Q: The target is a DUF86 domain-containing protein: MRDDKLYLSNILECIERIESYTDDGKEAFLQTKIIQDAVIRNFEIIGEATKRLSPEIKAAYPDIPWQQVAGFRDVLIHDYLKVNLNRVWGVIEQNLPQLKITVEAILQELREL

The starting binder is an antibody Fv: VH: QVQLQESGPGLVKPSETLSLTCTVSGFSTSSLLLHWVRQAPGKGLEWLGVILGEDDTYYNTPFTSRLTISVDTSKNQFSLKLSSVTAADTAVYYCARMKKIALDHWGQGTLVTVSS VL: EIVLTQSPDFQSVTPKEKVTITCRASQSVYKVLHWYQQKPDQSPKLLIKHSSKLQSGIPSRFSGSGSGTDFTLTINSLEAEDAATYYCQQTYDYELTFGQGTKLEIK

What is the site like?

A: It is mostly helical, with hydrophobic Tyr21, Ala28, Ile34, Ile35 and Ala38 among polar and charged neighbours. Binder residues carry H: or L: for the heavy or light chain, target residues have no prefix, and numbering is sequential along each chain. All structures and outcomes here are computed, not measured.

Q: Does H:Ser28Arg + L:Tyr94Glu bind better or worse than the starting design?

A: Neither; predicted binding is about the same. H:Arg28 forms a salt bridge with Glu13, which the serine only grazed. L:Glu94 still lies against Lys33 and Ile34, but trades tyrosine's hydrogen bond to Asp37 for a repulsive pairing of charges. Gain and loss may cancel, and the start remains the running best.

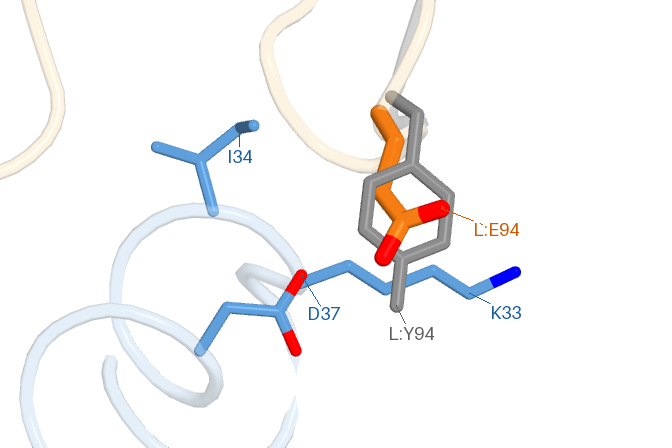
L:Tyr94Glu beside Lys33, Ile34 and Asp37, with the old side chain gray, the new one orange and target residues blue. Only one of the repeated predictions is pictured each time, with dashes for its possible hydrogen bonds; some don't hold up in repeat predictions, and the text doesn't count them.

Q: Would H:Leu32Gly + L:Thr91Val outcompete the running best?

A: Yes, it is predicted to, and both substitutions carry forward. The contacts don't explain why. Before and after, H:32 only brushes Tyr21, as L:91 does Thr32 and Lys33, and some contacts elsewhere disappear, including a hydrogen bond from H:Ser30 to Arg17.

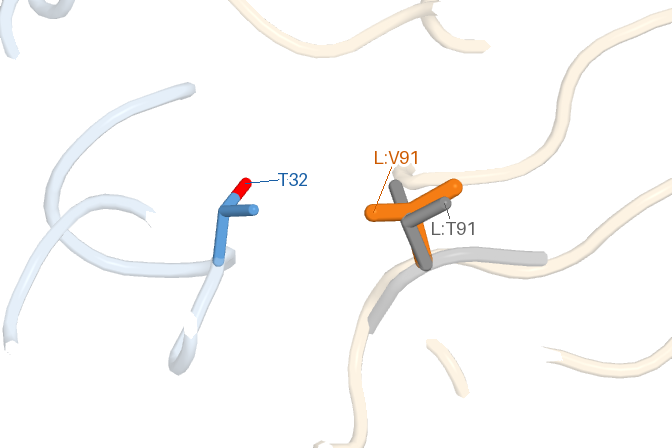
L:Thr91Val beside Thr32.

Q: Is H:Val50Lys worse at binding than the running best?

A: Yes, it is predicted to be far worse. The valine sits just within reach of Ile34, whereas the lysine variant cannot be placed reliably on the target. Burying a charge beside that hydrophobic residue is a plausible cause.

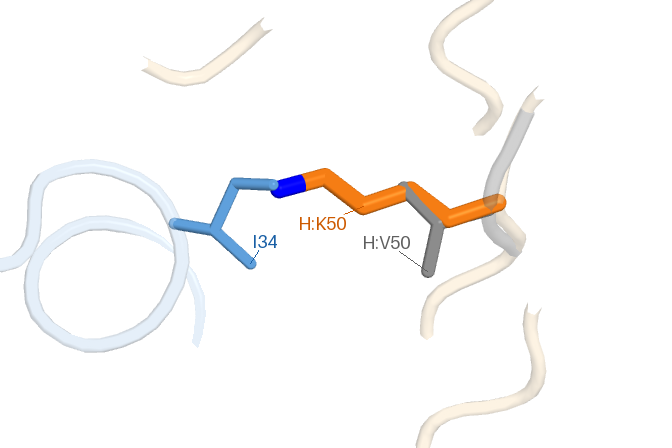
H:Val50Lys near Ile34, with the variant laid onto the earlier design's pose.

Q: Suppose L:His50Gln is introduced. Is binding predicted to drop?

A: No, it is predicted to stay level. Histidine rests against Glu27 and Ala28 and hydrogen-bonds to Gln31, while glutamine merely skims Asp24 and Ala28. The histidine's contacts seem dispensable, though it stays in the running best.

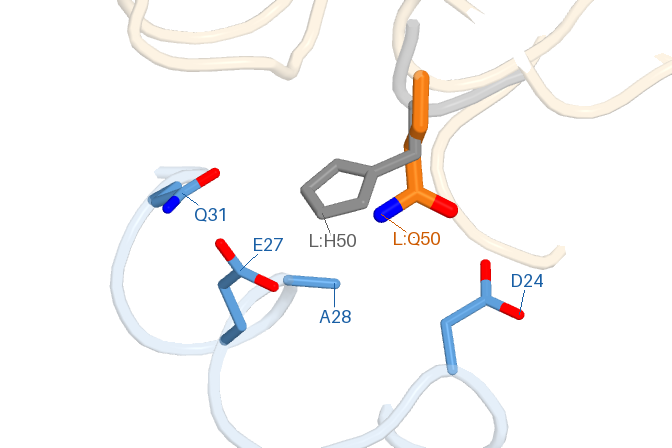
L:His50Gln with Asp24, Glu27, Ala28 and Gln31.

Q: I'm considering ordering H:Asp56Leu. Does it bind better or worse?

A: About the same in the predictions, so it is not adopted. Leucine gives up the salt bridge to Arg41 without finding a lasting contact, and H:Ser31 loses its backbone hydrogen bond to Tyr21. The bridge may contribute little, as is common where water competes for the charges.

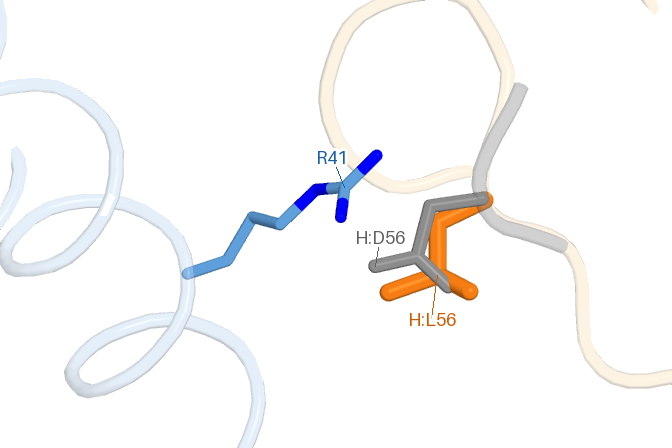
H:Asp56Leu beside Arg41.

Q: Would L:Val32Ala outcompete the running best?

A: Yes, it is expected to, and it becomes the running best. Alanine keeps valine's contact with Gln31, while H:Ile101 now meets Asp24, L:Val91 meets Thr32 and L:Tyr92 meets Gln31. The smaller side chain probably lets the surrounding loops settle closer.

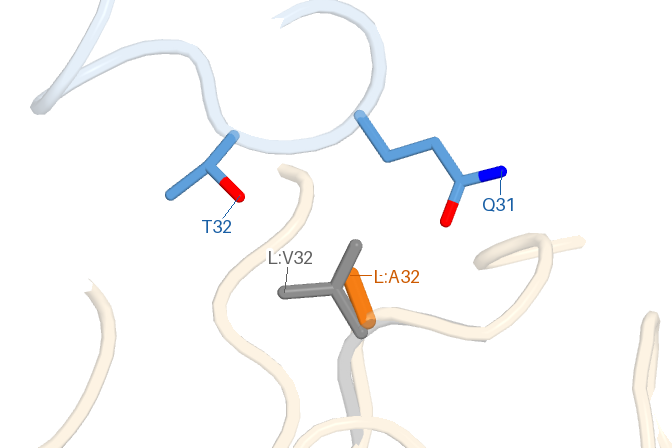
L:Val32Ala with Gln31 and Thr32.

Q: Is H:Ser30Thr + H:Leu33Phe a worse binder than the running best?

A: Yes, modelled binding is worse. H:Thr30 preserves the backbone hydrogen bond to Arg17, and H:Phe33 reaches beyond leucine's partner Tyr21 to Ile34, Ile35 and Ala38. However, L:His50 parts from Glu27, and L:Lys53 loses its salt bridge to Asp24. The ring may disturb the wider fit, though neither substitution is tested alone.

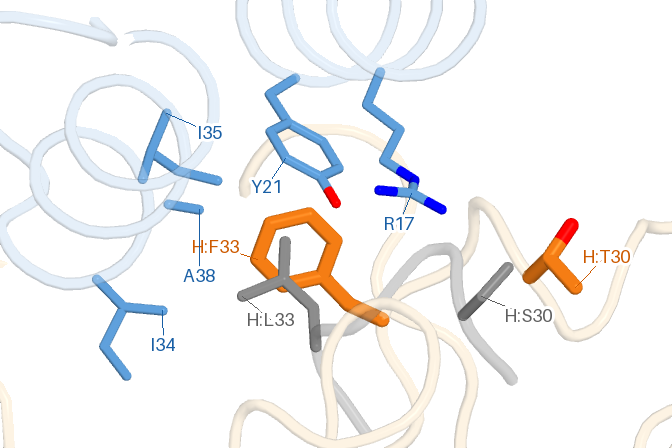
H:Ser30Thr + H:Leu33Phe with Arg17, Tyr21, Ile34, Ile35 and Ala38.

Q: With H:Asp56Thr + L:Val91Thr, is binding predicted to drop?

A: Yes, it is predicted to drop. H:Thr56 hydrogen-bonds to Arg41, which the aspartate only grazes in the current running best, but restoring threonine at L:91 loosens the contact with Thr32. Since H:56 tolerated leucine, losing the nonpolar valine is the likelier cause.

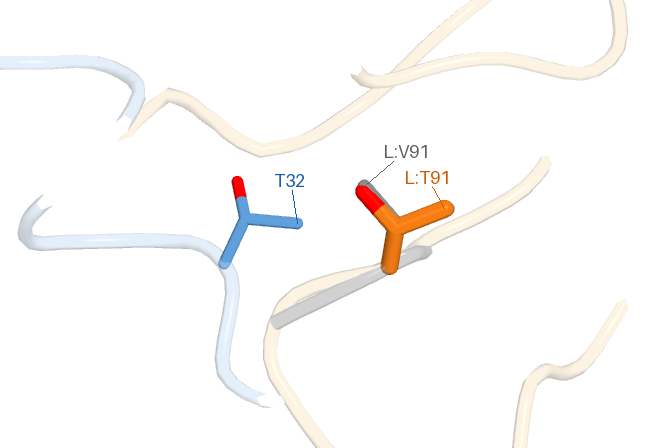
L:Val91Thr beside Thr32.

Q: Does H:Ile101Tyr + L:His50Asn bind better or worse than the running best?

A: Worse, by prediction. H:Tyr101 keeps isoleucine's contacts with Asp24, Ala28 and Thr32, adds Phe29 and Ile35, and hydrogen-bonds to the backbone of Tyr21 and Phe29. L:Asn50 exchanges histidine's contacts for a hydrogen bond to Asp24, and H:Lys100 loses its salt bridge to Asp23. The added contacts may not repay the cost of accommodating a large ring, but the asparagine could share the blame.

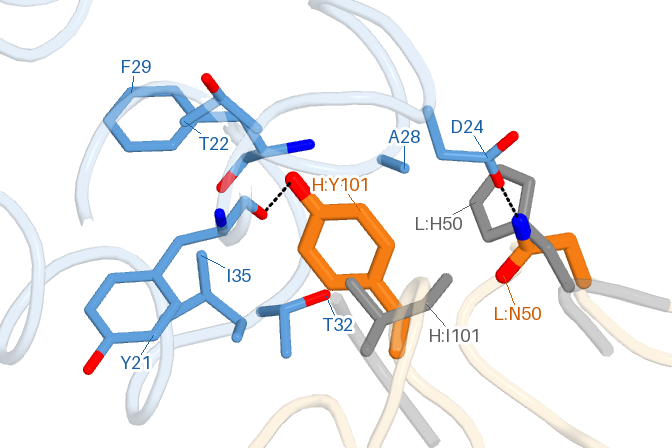
H:Ile101Tyr + L:His50Asn with Tyr21, Asp24, Ala28, Phe29, Thr32 and Ile35.

Q: Would L:Ala32Thr + L:Lys53Asn outcompete the running best?

A: No, it is predicted to lose by a wide margin. L:Thr32 still touches Gln31, but L:Asn53 forfeits the salt bridge to Asp24, and H:Ile101 also loses contact with Asp24. Threonine is branched like the original valine, so it may undo the closer fit that alanine allows.

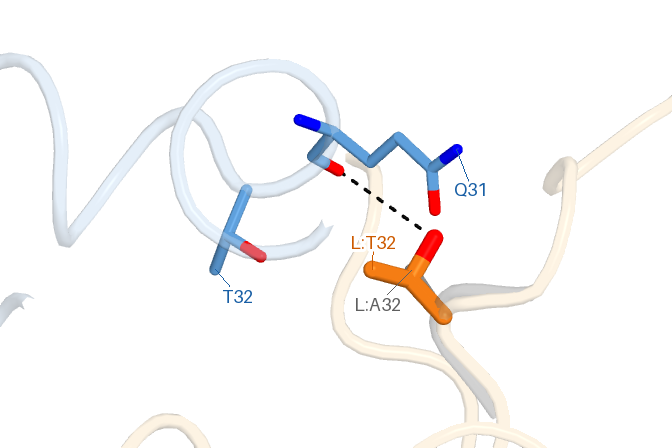
L:Ala32Thr with Gln31 and Thr32.

Q: Is H:Gly32Asp + H:Leu52Ile worse at binding?

A: No, it is computed to be equivalent, and the running best stands. H:Asp32 brushes Tyr21 where glycine has no stable contact, H:Ile52 covers Ala38 as leucine does, and H:Leu33 picks up Ile34. The pair seems to change little that matters.

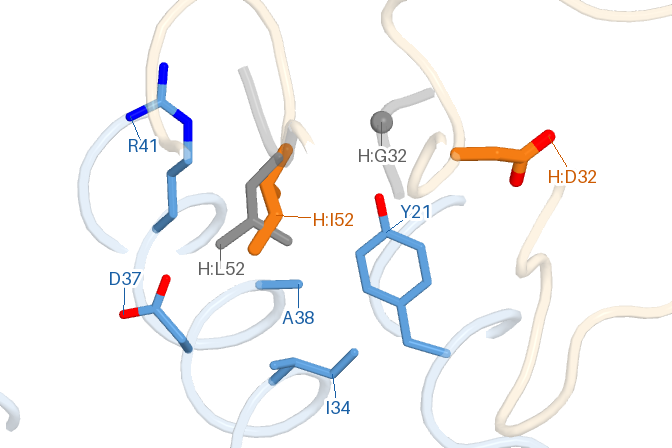
H:Gly32Asp + H:Leu52Ile with Tyr21, Ile34, Asp37, Ala38 and Arg41.

Q: Assume H:Asp56Met is introduced. Is binding predicted to fall?

A: No, it is predicted to hold steady, so aspartate stays. Methionine lies more fully against Arg41, while H:Ile101 slips off Thr32. This position again appears tolerant.

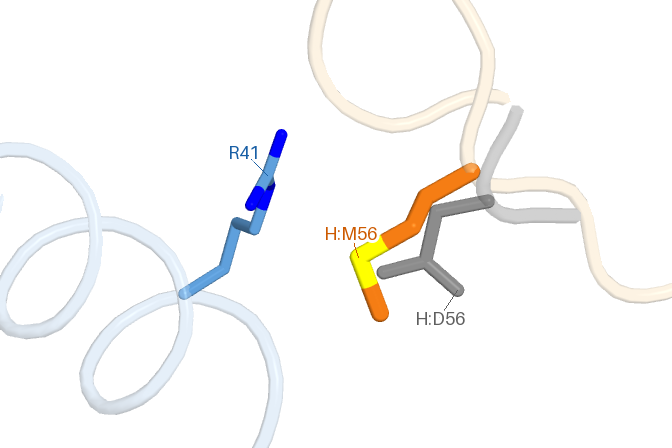
H:Asp56Met beside Arg41.

Q: If I order H:Leu33Lys + L:Tyr92Lys, should I expect better or worse binding?

A: Far worse, according to the prediction. H:Lys33 stays against Tyr21, adding a hydrogen bond to the Ser20 backbone and a salt bridge to Asp23. L:Lys92 keeps the backbone hydrogen bond with Lys33 but loses the ring's packing against Gln31 and Lys33. The binder shifts, gaining contacts at Ile34 while H:Tyr58 leaves Asp37 and H:Lys100 leaves Asp23. The new bonds apparently come at the expense of the overall fit.

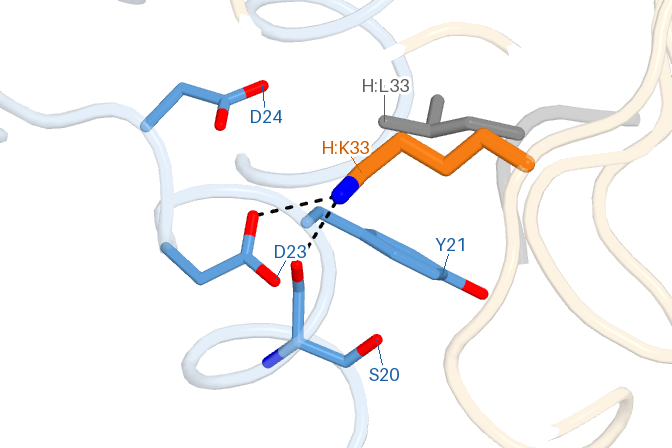
H:Leu33Lys with Ser20, Tyr21, Asp23 and Asp24, the old binder laid onto the new pose.

Q: Would H:Ile101Lys + L:Lys53Tyr beat the running best for the target?

A: No, it is expected to lose badly. No dependable bound arrangement emerges, so the new contacts are unknown. Putting a charge where isoleucine nestles against Asp24, Ala28 and Thr32 may be costly, as may removing the salt bridge from L:Lys53 to Asp24.

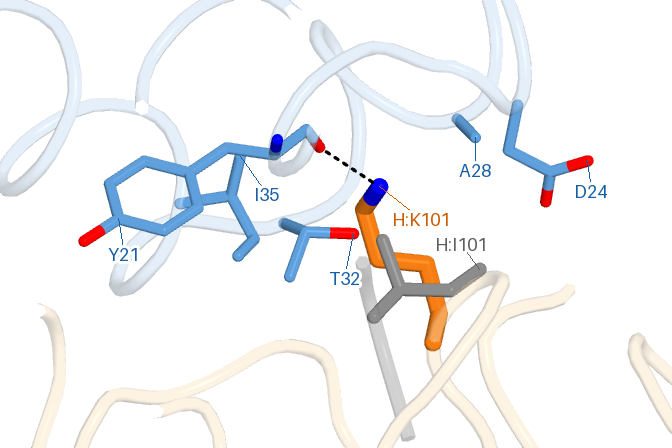
H:Ile101Lys with Tyr21, Asp24, Ala28, Thr32 and Ile35.

Q: Is L:Tyr30Trp a weaker binder than the running best?

A: No, it is modelled as equivalent, and tyrosine stays. Either ring leans on Gln31, so the larger one seems to add nothing.

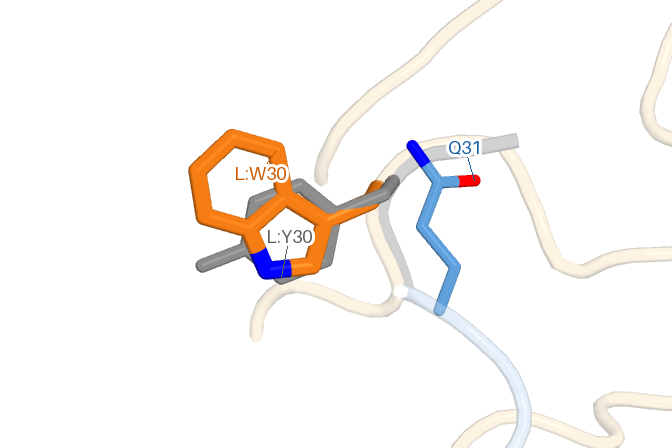
L:Tyr30Trp beside Gln31.

Q: Suppose H:Lys100Gly is introduced. Is binding predicted to drop?

A: No, it is predicted to rise, and the substitution is kept. Lysine's contacts with Asp23 and Asp24 go, including its salt bridge to Asp23, and so does the bridge from L:Lys53 to Asp24. In exchange, H:Gly100 hydrogen-bonds backbone to backbone with Ser20, H:Ile101 gains a backbone hydrogen bond to Asp24, and L:Lys49 settles against Asp24. Glycine's small size and flexibility probably let the loop's main chain approach the target.

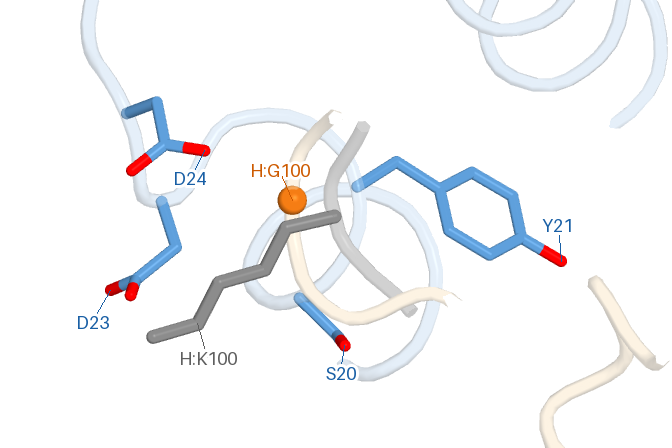
H:Lys100Gly with Ser20, Tyr21, Asp23 and Asp24.

Q: Which design is best overall?

A: It carries H:Leu32Gly + H:Lys100Gly + L:Val32Ala + L:Thr91Val and is predicted to bind far better than the start: VH: QVQLQESGPGLVKPSETLSLTCTVSGFSTSSGLLHWVRQAPGKGLEWLGVILGEDDTYYNTPFTSRLTISVDTSKNQFSLKLSSVTAADTAVYYCARMKGIALDHWGQGTLVTVSS VL: EIVLTQSPDFQSVTPKEKVTITCRASQSVYKALHWYQQKPDQSPKLLIKHSSKLQSGIPSRFSGSGSGTDFTLTINSLEAEDAATYYCQQVYDYELTFGQGTKLEIK

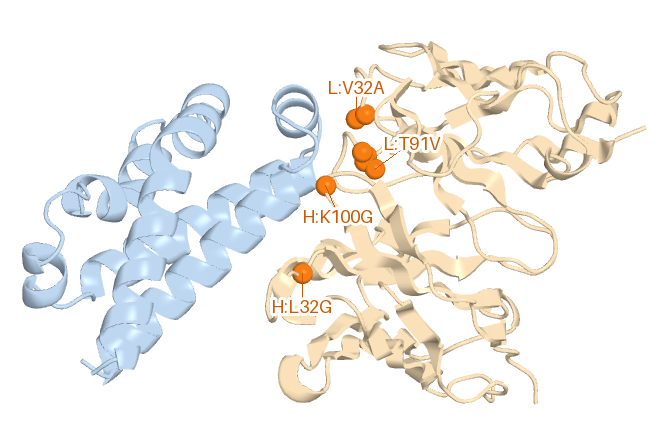
The final complex, with the target pale blue, the binder pale orange and side chains that differ from the start as orange spheres.

Q: What does this target want from a binder?

A: The predictions favor a close fit, with alanine at L:32 and glycine at H:100, each supported by a single substitution. Glycine at H:32 helps only as part of a pair, as far as these variants show, and aspartate also seems tolerated there.

They also favor medium-sized nonpolar side chains: H:Leu33 on Tyr21, leucine or isoleucine at H:52 on Ala38, H:Ile101 on Ala28 and Thr32, and L:Val91 on Thr32. Aromatics at L:30, L:92 and L:94 cover Gln31, Lys33 and Ile34. Polar support comes from H:Tyr58 at Asp37 and Arg41, L:Lys49 at Asp24, and L:Asp93 at Lys33, though these positions are never varied. H:56 accepts quite different side chains.

The predictions disfavor lysine at H:50. With less certainty, because the substitutions come in pairs, they also disfavor lysine or aromatic rings at H:33 and H:101, threonine at L:32 or L:91, and replacing L:Lys53 or L:Tyr92. Making room for the loops tends to improve predicted binding here more than adding side-chain contacts does.